The target is a DUF2190 family protein from Pseudomonadota: MKNYLQKGESVTIVAPHAVASGGMVVSGLLAGVAGHDAEQGTPVEAHLQGCYALAKISAQAWTVGQPIYVNATSRLVTNVPVAGAILIGVSIEAAANPSPTGAVRLNGAIPAAAAT

The starting design is an 84-residue minibinder: MMSEDEFIAKMKKLAEGSPKAEDVKKNAERYKADMIFLYELMKQPPGISMQQLKDFAKSFGVSVKSMMELKMEFAASAEADKNQ

The predicted pose of the binder on its target:
């Protein structure tokens, strides 16, 4: 197959910003978890599927099954959509207010449009 | 309308008077991220809910009254600029 690139559970992209391993990589509508540290402009493996503990907006409580979005600028996750945020999956655990991280199952899909 | 920088400055001033002032100082980037998110919630329809406002008040250690006053100041600045 001449046009096959890779499996797609993760993708290698040029990092649009510096990122530490386990941090969110956000490029347009593509959002994933960095598999390793990468400087801006270097290749990074972005994991698009799986369950991860992600840095969240701390002043909000979560319940299981809430839609989870990422802000492309802050790269923090939240259960409340703001303009421009990208739906990335659902919460899989409750989280207190305040709390620094929340557990998210990534949907592995690209949204049709950014949240409004 | 009140700018993001102006809003953050007002929130920082409120937090300086709170019991959490030391924590806010030590974790400045984390609290700034919450302040930016709060600003976005106030900006977009339908605006911030009362529960969200209380959640942020708890997180910053400021009174709900002070948070309501800031919300009202934000709303007044947005209305003044809307069609004028």
């Amino acid at each position: 197959m001449k046009n096959y690139l890779q499996k797609g559970e993760s993708v290698t992209i040029v990092a649009p910003h510096a990122v530490a391993s386990g941090g969110m990589v956000v490029s347009g509508l593509l959002a994933g978890v960095a598999g390793h540290d990468a400087e801006q402009g270097t290749p990074v493996e972005a994991h698009l599927q799986g369950c991860y503990a992600l840095a969240k907006i701390s002043a909000q409580a979560w319940t299981v099954g809430q839609p989870i979005y990422v802000n492309a600028t802050s790269r923090l996750v939240t259960n409340v959509p703001v303009a421009g945020a990208i739906l990335i999956g659902v919460s899989i655990e409750a989280a207190a207010n305040p709390s620094p991280t929340g557990a998210v199952r990534l949907n592995g899909a690209i949204p049709a449009a950014a949240a409004t | 309308m009140m700018s993001e920088d102006e809003f953050i400055a007002k929130m920082k001033k409120l937090a300086e008077g709170s019991p959490k002032a030391e924590d806010v100082k030590k974790n400045a980037e984390r609290y700034k991220a919450d302040m930016i998110f709060l600003y976005e919630l106030m900006k977009q329809p339908p605006g911030i809910s009362m529960q969200q406002l209380k959640d942020f008040a708890k997180s910053f250690g400021v009174s709900v009254k002070s948070m309501m006053e800031l919300k009202m100041e934000f709303a007044a600045s947005a209305e003044a600029d809307k069609n004028q």

The site consists almost entirely of loops, with both nonpolar side chains and backbone groups available for hydrogen bonding. On the binder's third helix, D34 hydrogen-bonds to target S58, F37 rests against target I57, T78 and V82, and L41 meets that same valine. Binder Q44, in the following loop, bonds to the backbone of target P81 and A83, while the fourth helix reaches target A59 and N97. All structures and binding outcomes here are computational estimates, and none has been measured. Each mutant is made from the incumbent, the best design so far, and compared with it.

The first mutant combines D34E, F37Y and G47R. The aspartate and phenylalanine make the contacts just described, and the glycine has no lasting partner on the target. Predicted affinity is higher, and all three substitutions are kept. E34 retains the bonds to target S58 and also reaches I57 and L76. Y37 keeps the ring contacts and adds hydrogen bonds to target T78 and the V80 backbone, while R47 makes no consistent contact. Binder R30 and A33 now meet target L76, and I36 meets T73. The longer acid and the new hydroxyl are plausible contributors, though their effects cannot be separated.

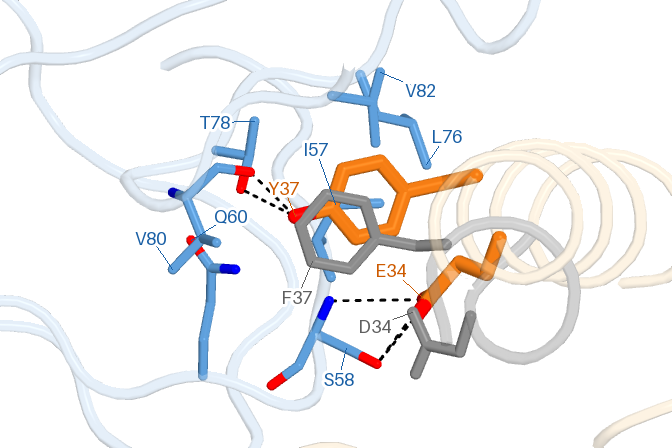
F37Y and D34E near target I57, S58, L76, T78, V80 and V82, with old side chains in gray, new ones in orange and target residues in blue. Dashes in these pictures mark polar contacts in a single prediction; a bond that most other predictions lack is treated as absent in the text.

A33Q replaces an alanine that touches target L76. The mutant comes out ahead in the prediction and becomes the incumbent. Glutamine keeps the L76 contact and adds a hydrogen bond to the backbone of target S74. The likely benefit is an amide with enough reach to pair with the loop's main chain.

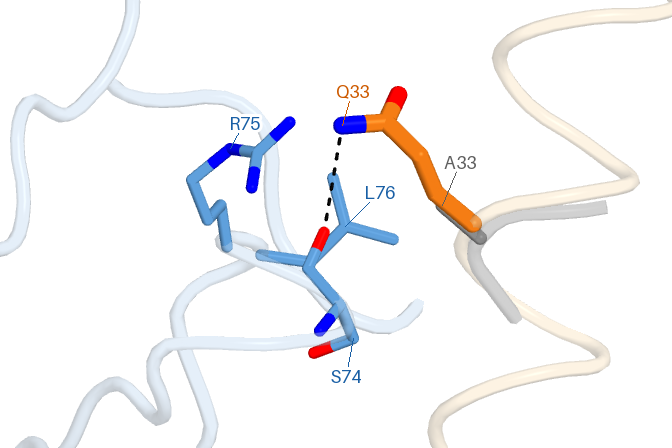
A33Q beside target S74, R75 and L76.

Next come E34D and S59Q. In the incumbent, both binder residues hydrogen-bond to target S58, and the glutamate also lies against L76. Predicted affinity is much lower, so neither is kept. D34 holds only the bond to the S58 backbone, and Q59 sits against target A59 instead of S58. New contacts form with target Q60 and N97, but binder R30 loses L76 and its bonds to the backbone of K56 and P100. The shorter acid may shift the helix, although Q59 could share the blame.

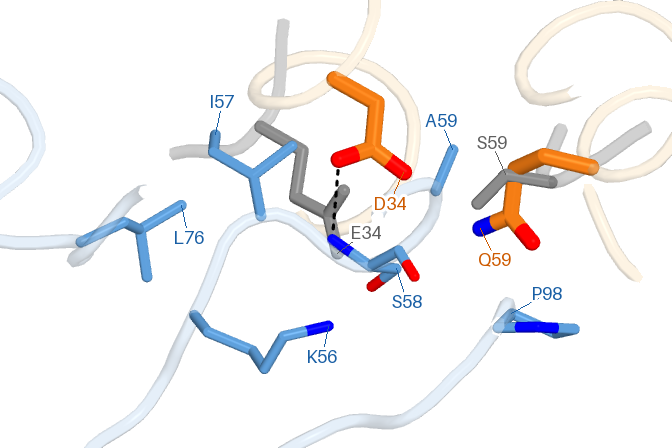
E34D and S59Q with target K56, I57, S58, A59 and L76.

Y37M exchanges the tyrosine that lies against target I57, T78 and V82 and bonds to T78 and the V80 backbone. This mutant falls far behind in the prediction and is discarded. No reliable binding arrangement emerges. Methionine is nonpolar, but it has neither a flat ring nor a hydroxyl, and the site probably depends on at least one of these.

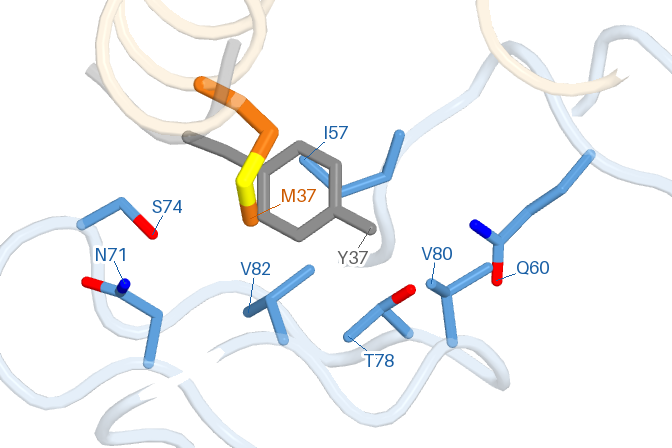
Y37M among target I57, T78, V80 and V82.

Y37K puts lysine in place of the same tyrosine, with its ring contacts and hydrogen bonds. Predicted affinity drops sharply, and the tyrosine stays. The model cannot place this binder with confidence. Lysine can donate hydrogen bonds, but it is flexible, and its charge would presumably be costly between target I57 and V82.

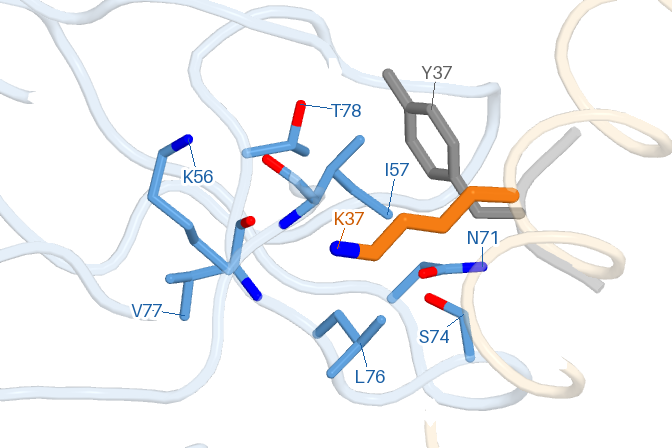
Y37K superimposed on the earlier design's pose, near target I57, L76 and T78.

Another mutant carries I8M, Q33A and E69S. Only the glutamine regularly contacts the target, at L76 and the S74 backbone. The combination comes out behind in the prediction and is dropped. A33 touches target S74 and L76 without the hydrogen bond, binder I36 loses its contact with S74, and M8 and S69 stay out of the interface. The missing bond is the likeliest cause, given the gain from A33Q alone.

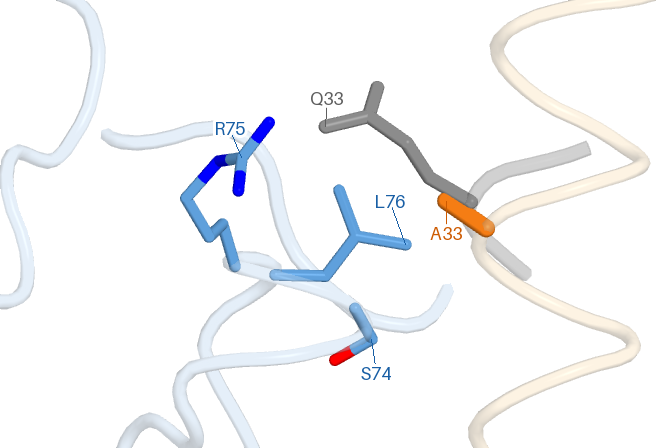
Q33A beside target S74, R75 and L76.

Y37I tests a branched aliphatic side chain where the tyrosine meets target I57, T78, V80 and V82. Predicted affinity is far lower, leaving the incumbent in place. The docking is too uncertain to yield contacts. Since the starting design forms an interface with phenylalanine here, the ring's shape seems to supply something that hydrophobicity alone does not.

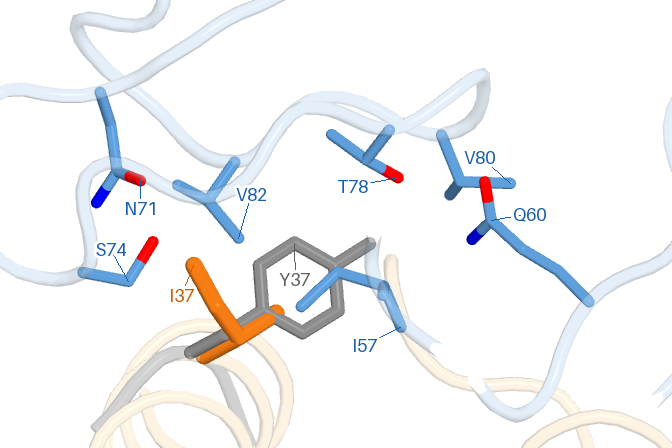
Y37I overlaid on the earlier design's pose, with target I57, T78, V80 and V82.

I36L and D55S arrive together. The isoleucine touches target T73 and S74, while the aspartate touches target A59 and hydrogen-bonds to N97. The prediction puts this mutant ahead, and both substitutions are carried forward. Each new residue keeps its predecessor's partners, and binder Q33 gains packing against target S74. Leucine generally suits a helix better than isoleucine, and serine makes the bond without a charge, but the contacts do not reveal which matters.

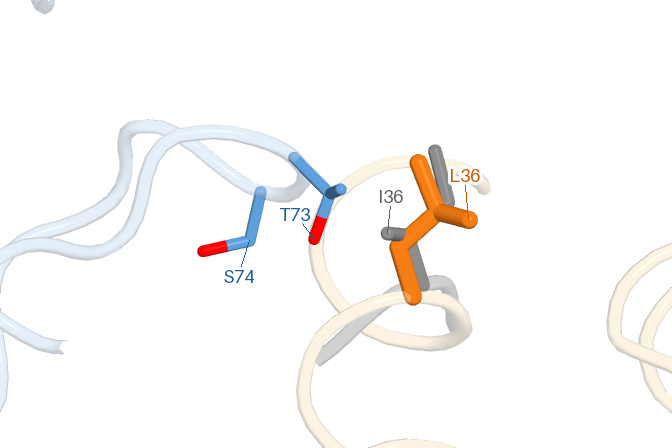
I36L next to target T73 and S74.

R30Q is paired with E34F. The arginine bonds to the backbone of target K56 and P100 and lies along L76 and P100; the glutamate bonds to target S58 and touches I57 and L76. Predicted affinity falls steeply, and the pair is rejected. The complex has no dependable geometry. Phenylalanine cannot replace the glutamate's hydrogen bonds, and glutamine may be too short to bridge the arginine's partners, so either could be responsible.

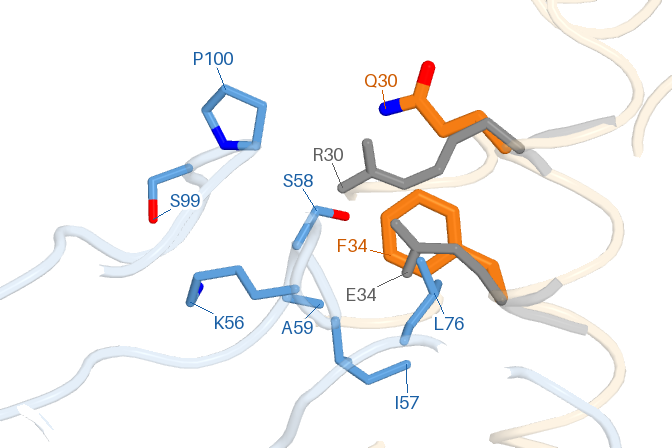
E34F and R30Q laid over the earlier design's pose, with target K56, I57, S58, L76 and P100.

Q33D and E34I alter the neighbors that hydrogen-bond to target S74 and S58, respectively, and that both touch L76. The mutant lands well behind in the prediction and is not kept. Its position on the target is unresolved. Aspartate lacks glutamine's reach and hydrogen-bond donor, and isoleucine has no polar group, so both sets of bonds are probably compromised.

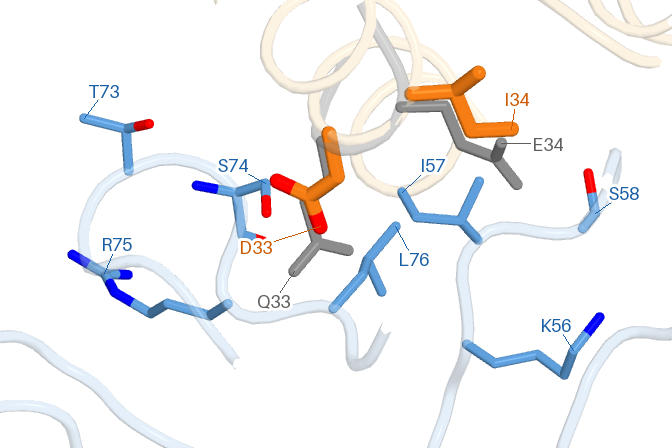
E34I and Q33D on the earlier design's pose, near target I57, S58, S74 and L76.

Y37V and E40R change the tyrosine spanning target I57, T78, V80 and V82, and a glutamate that also touches V82. Predicted affinity is much lower, and both substitutions are set aside. No trustworthy complex is obtained. Losing the ring could suffice, judging from the single substitutions at 37, so we learn little about the charge reversal at 40.

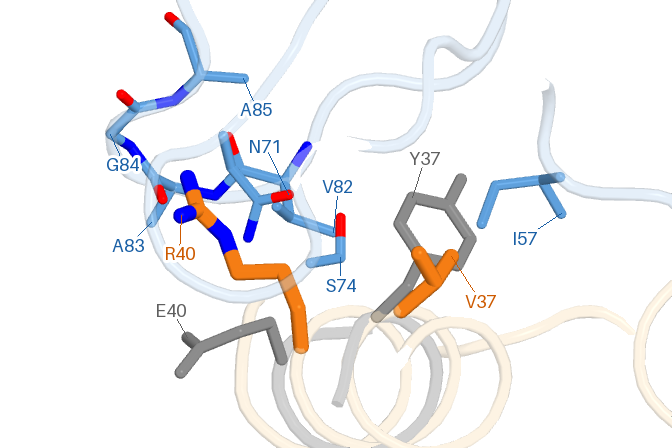
Y37V and E40R superimposed on the earlier design's pose, with target I57, V82 and A83.

L41F enlarges a leucine that rests against target V82. It comes out behind in the prediction, so leucine remains. The phenylalanine reaches target V80 as well as V82, but binder S55 loses contact with target A59. The bulkier ring may nudge the fourth helix away; an added contact in one place can cost another elsewhere.

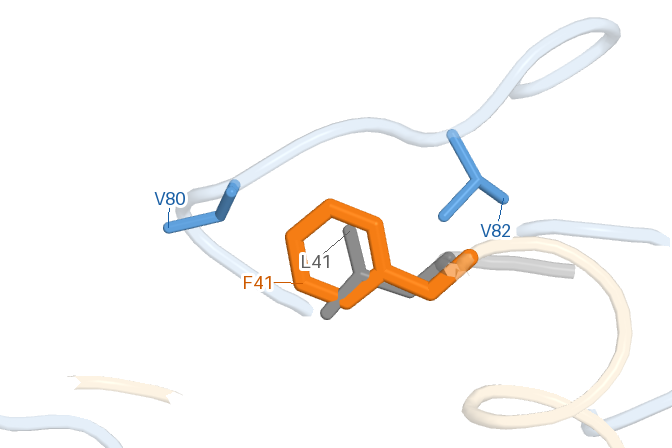
L41F against target V80 and V82.

R30S and F56L shorten the arginine that engages target K56, L76 and P100 and the phenylalanine that covers target I57 and A59. Predicted affinity is greatly reduced, and the incumbent stands. The model finds no convincing way to dock the mutant. Serine is unlikely to span the arginine's backbone partners, and leucine offers less surface than the ring, but the two effects are confounded.

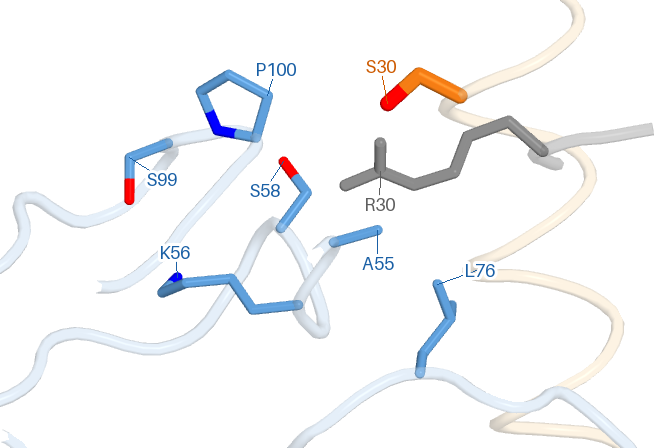
R30S with target K56, L76, S99 and P100.

The next mutant has A15L and Q52M. The alanine, on the first helix, has no regular target contact, and the glutamine only grazes target V80. Predicted affinity is higher, making this the incumbent. L15 stays out of the interface and M52 still just brushes V80. Binder R47 gains contact with target V82, while E34 loses packing against target S58 but keeps its hydrogen bonds. These small shifts do not clearly explain the gain, which might come from packing within the binder.

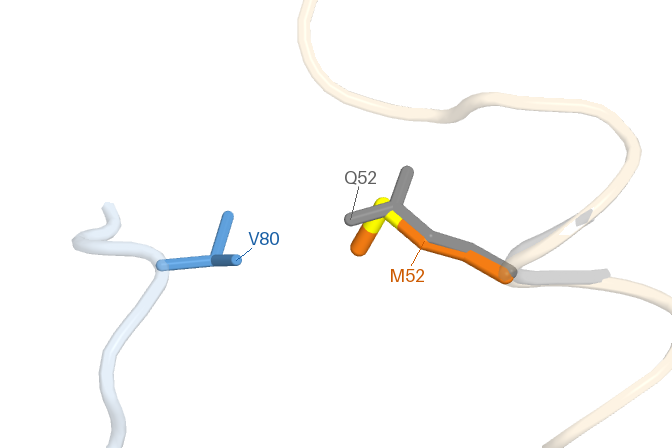
Q52M near target V80.

R30W, Y37N and R47W are made at once. R30 engages target K56, L76 and P100, and Y37 engages I57, T78, V80 and V82. R47 by now bonds to the backbone of target P81 and T116 and touches V82. The mutant trails far behind in the prediction and is abandoned. It has no well-defined bound position. Tryptophan is a poor mimic of arginine's flexible, many-donor side chain, and asparagine lacks the ring, but no single substitution can be blamed.

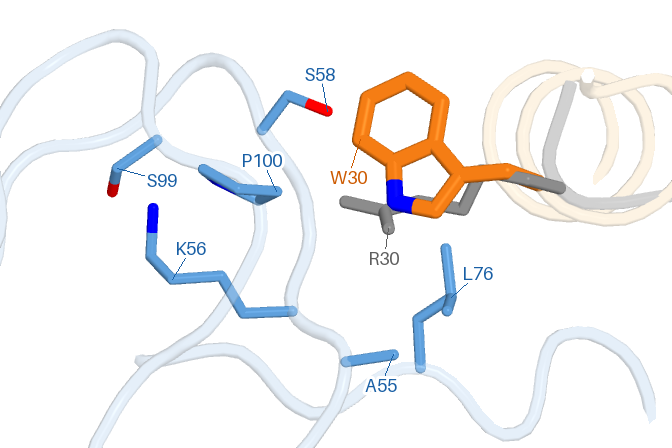
R30W overlaid on the earlier design's pose, among target K56, L76 and P100.

Y37E and R47N replace the tyrosine at target I57, T78, V80 and V82 and the arginine at target P81, V82 and T116. Predicted affinity is far lower, and neither is retained. The modelled placement is unreliable. A carboxylate probably fits badly on the nonpolar surface the ring covers, and asparagine may fall short of the arginine's partners.

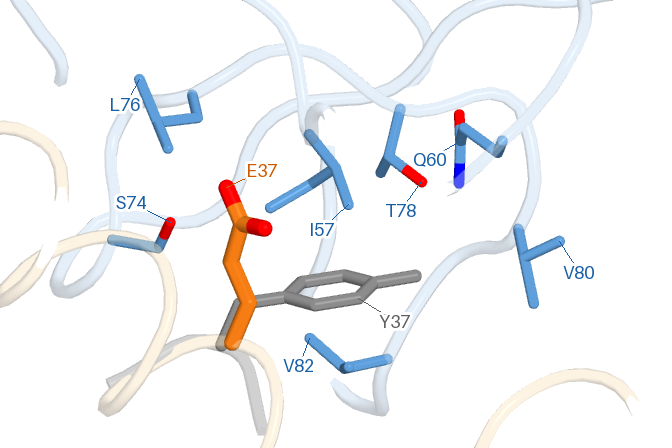
Y37E laid over the earlier design's pose, with target I57, T78, V80 and V82.

R30Q now appears with S59I. The arginine ties together target K56, L76 and P100, whereas the serine only skims target S58 and A59. This mutant comes out far behind in the prediction and is discarded. Its binding mode is uncertain. Every replacement of R30 accompanies a large predicted loss, which suggests that the arginine matters, though none is tested alone and isoleucine might crowd the target loop.

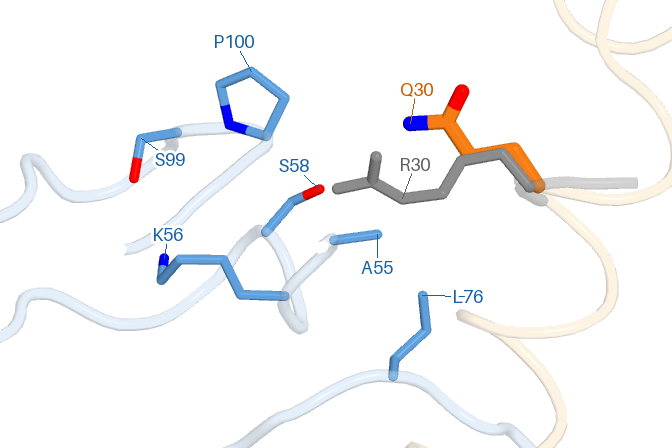
R30Q near target K56, L76, S99 and P100.

Q33A is combined with P45S. The glutamine hydrogen-bonds to target S74 and touches both S74 and L76; the proline has no persistent target contact. Predicted affinity is lower, so the incumbent is unchanged. A33 keeps the packing but loses the hydrogen bonds, S45 finds no partner, and binder R47 slips off target V82. This agrees with the other comparisons at 33, although removing proline may also loosen the loop.

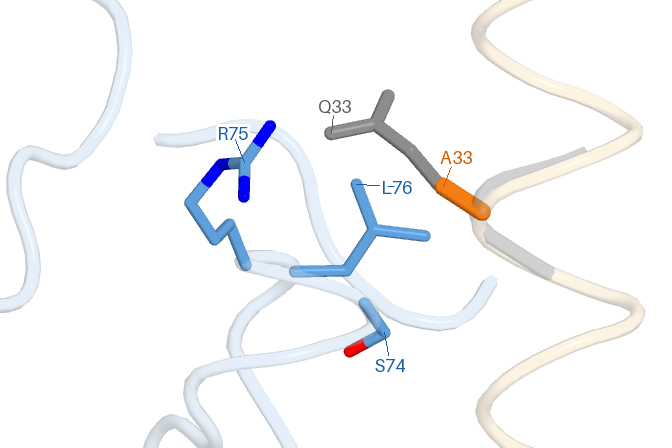
Q33A alongside target S74, R75 and L76.

The best design overall carries A15L, A33Q, D34E, I36L, F37Y, G47R, Q52M and D55S. Its modelled interface is confident, and its predicted affinity is far higher than that of the starting design.

Its sequence is: MMSEDEFIAKMKKLLEGSPKAEDVKKNAERYKQEMLYLYELMKQPPRISMQMLKSFAKSFGVSVKSMMELKMEFAASAEADKNQ

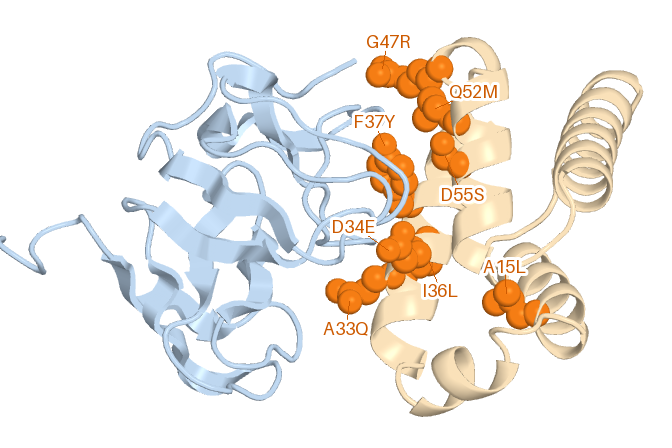
The whole final complex, with the target in pale blue, the binder in pale orange and side chains that differ from the start as orange spheres.

The predictions favor a binder whose third helix pairs nonpolar packing with hydrogen bonds to the backbone of the target's loops. Position 37 needs an aromatic ring against target I57, T78 and V82, and tyrosine adds bonds to T78 and V80. Glutamine is preferred to alanine at 33, where it bonds to target S74. Glutamate at 34, bonding to target S58, and arginine at 30, bridging target K56 and P100, also appear important, though that evidence comes from combined substitutions.

Around this core, the favored design has leucines at 36 and 41 against target S74 and V82, and R47 reaching the backbone of target P81 and T116. On its fourth helix, S55 bonds to target N97 and F56 covers target I57 and A59. The predictions argue against nonaromatic residues at 37, extra bulk at 41, and shortening or removing the long polar side chains at 30, 33 and 34.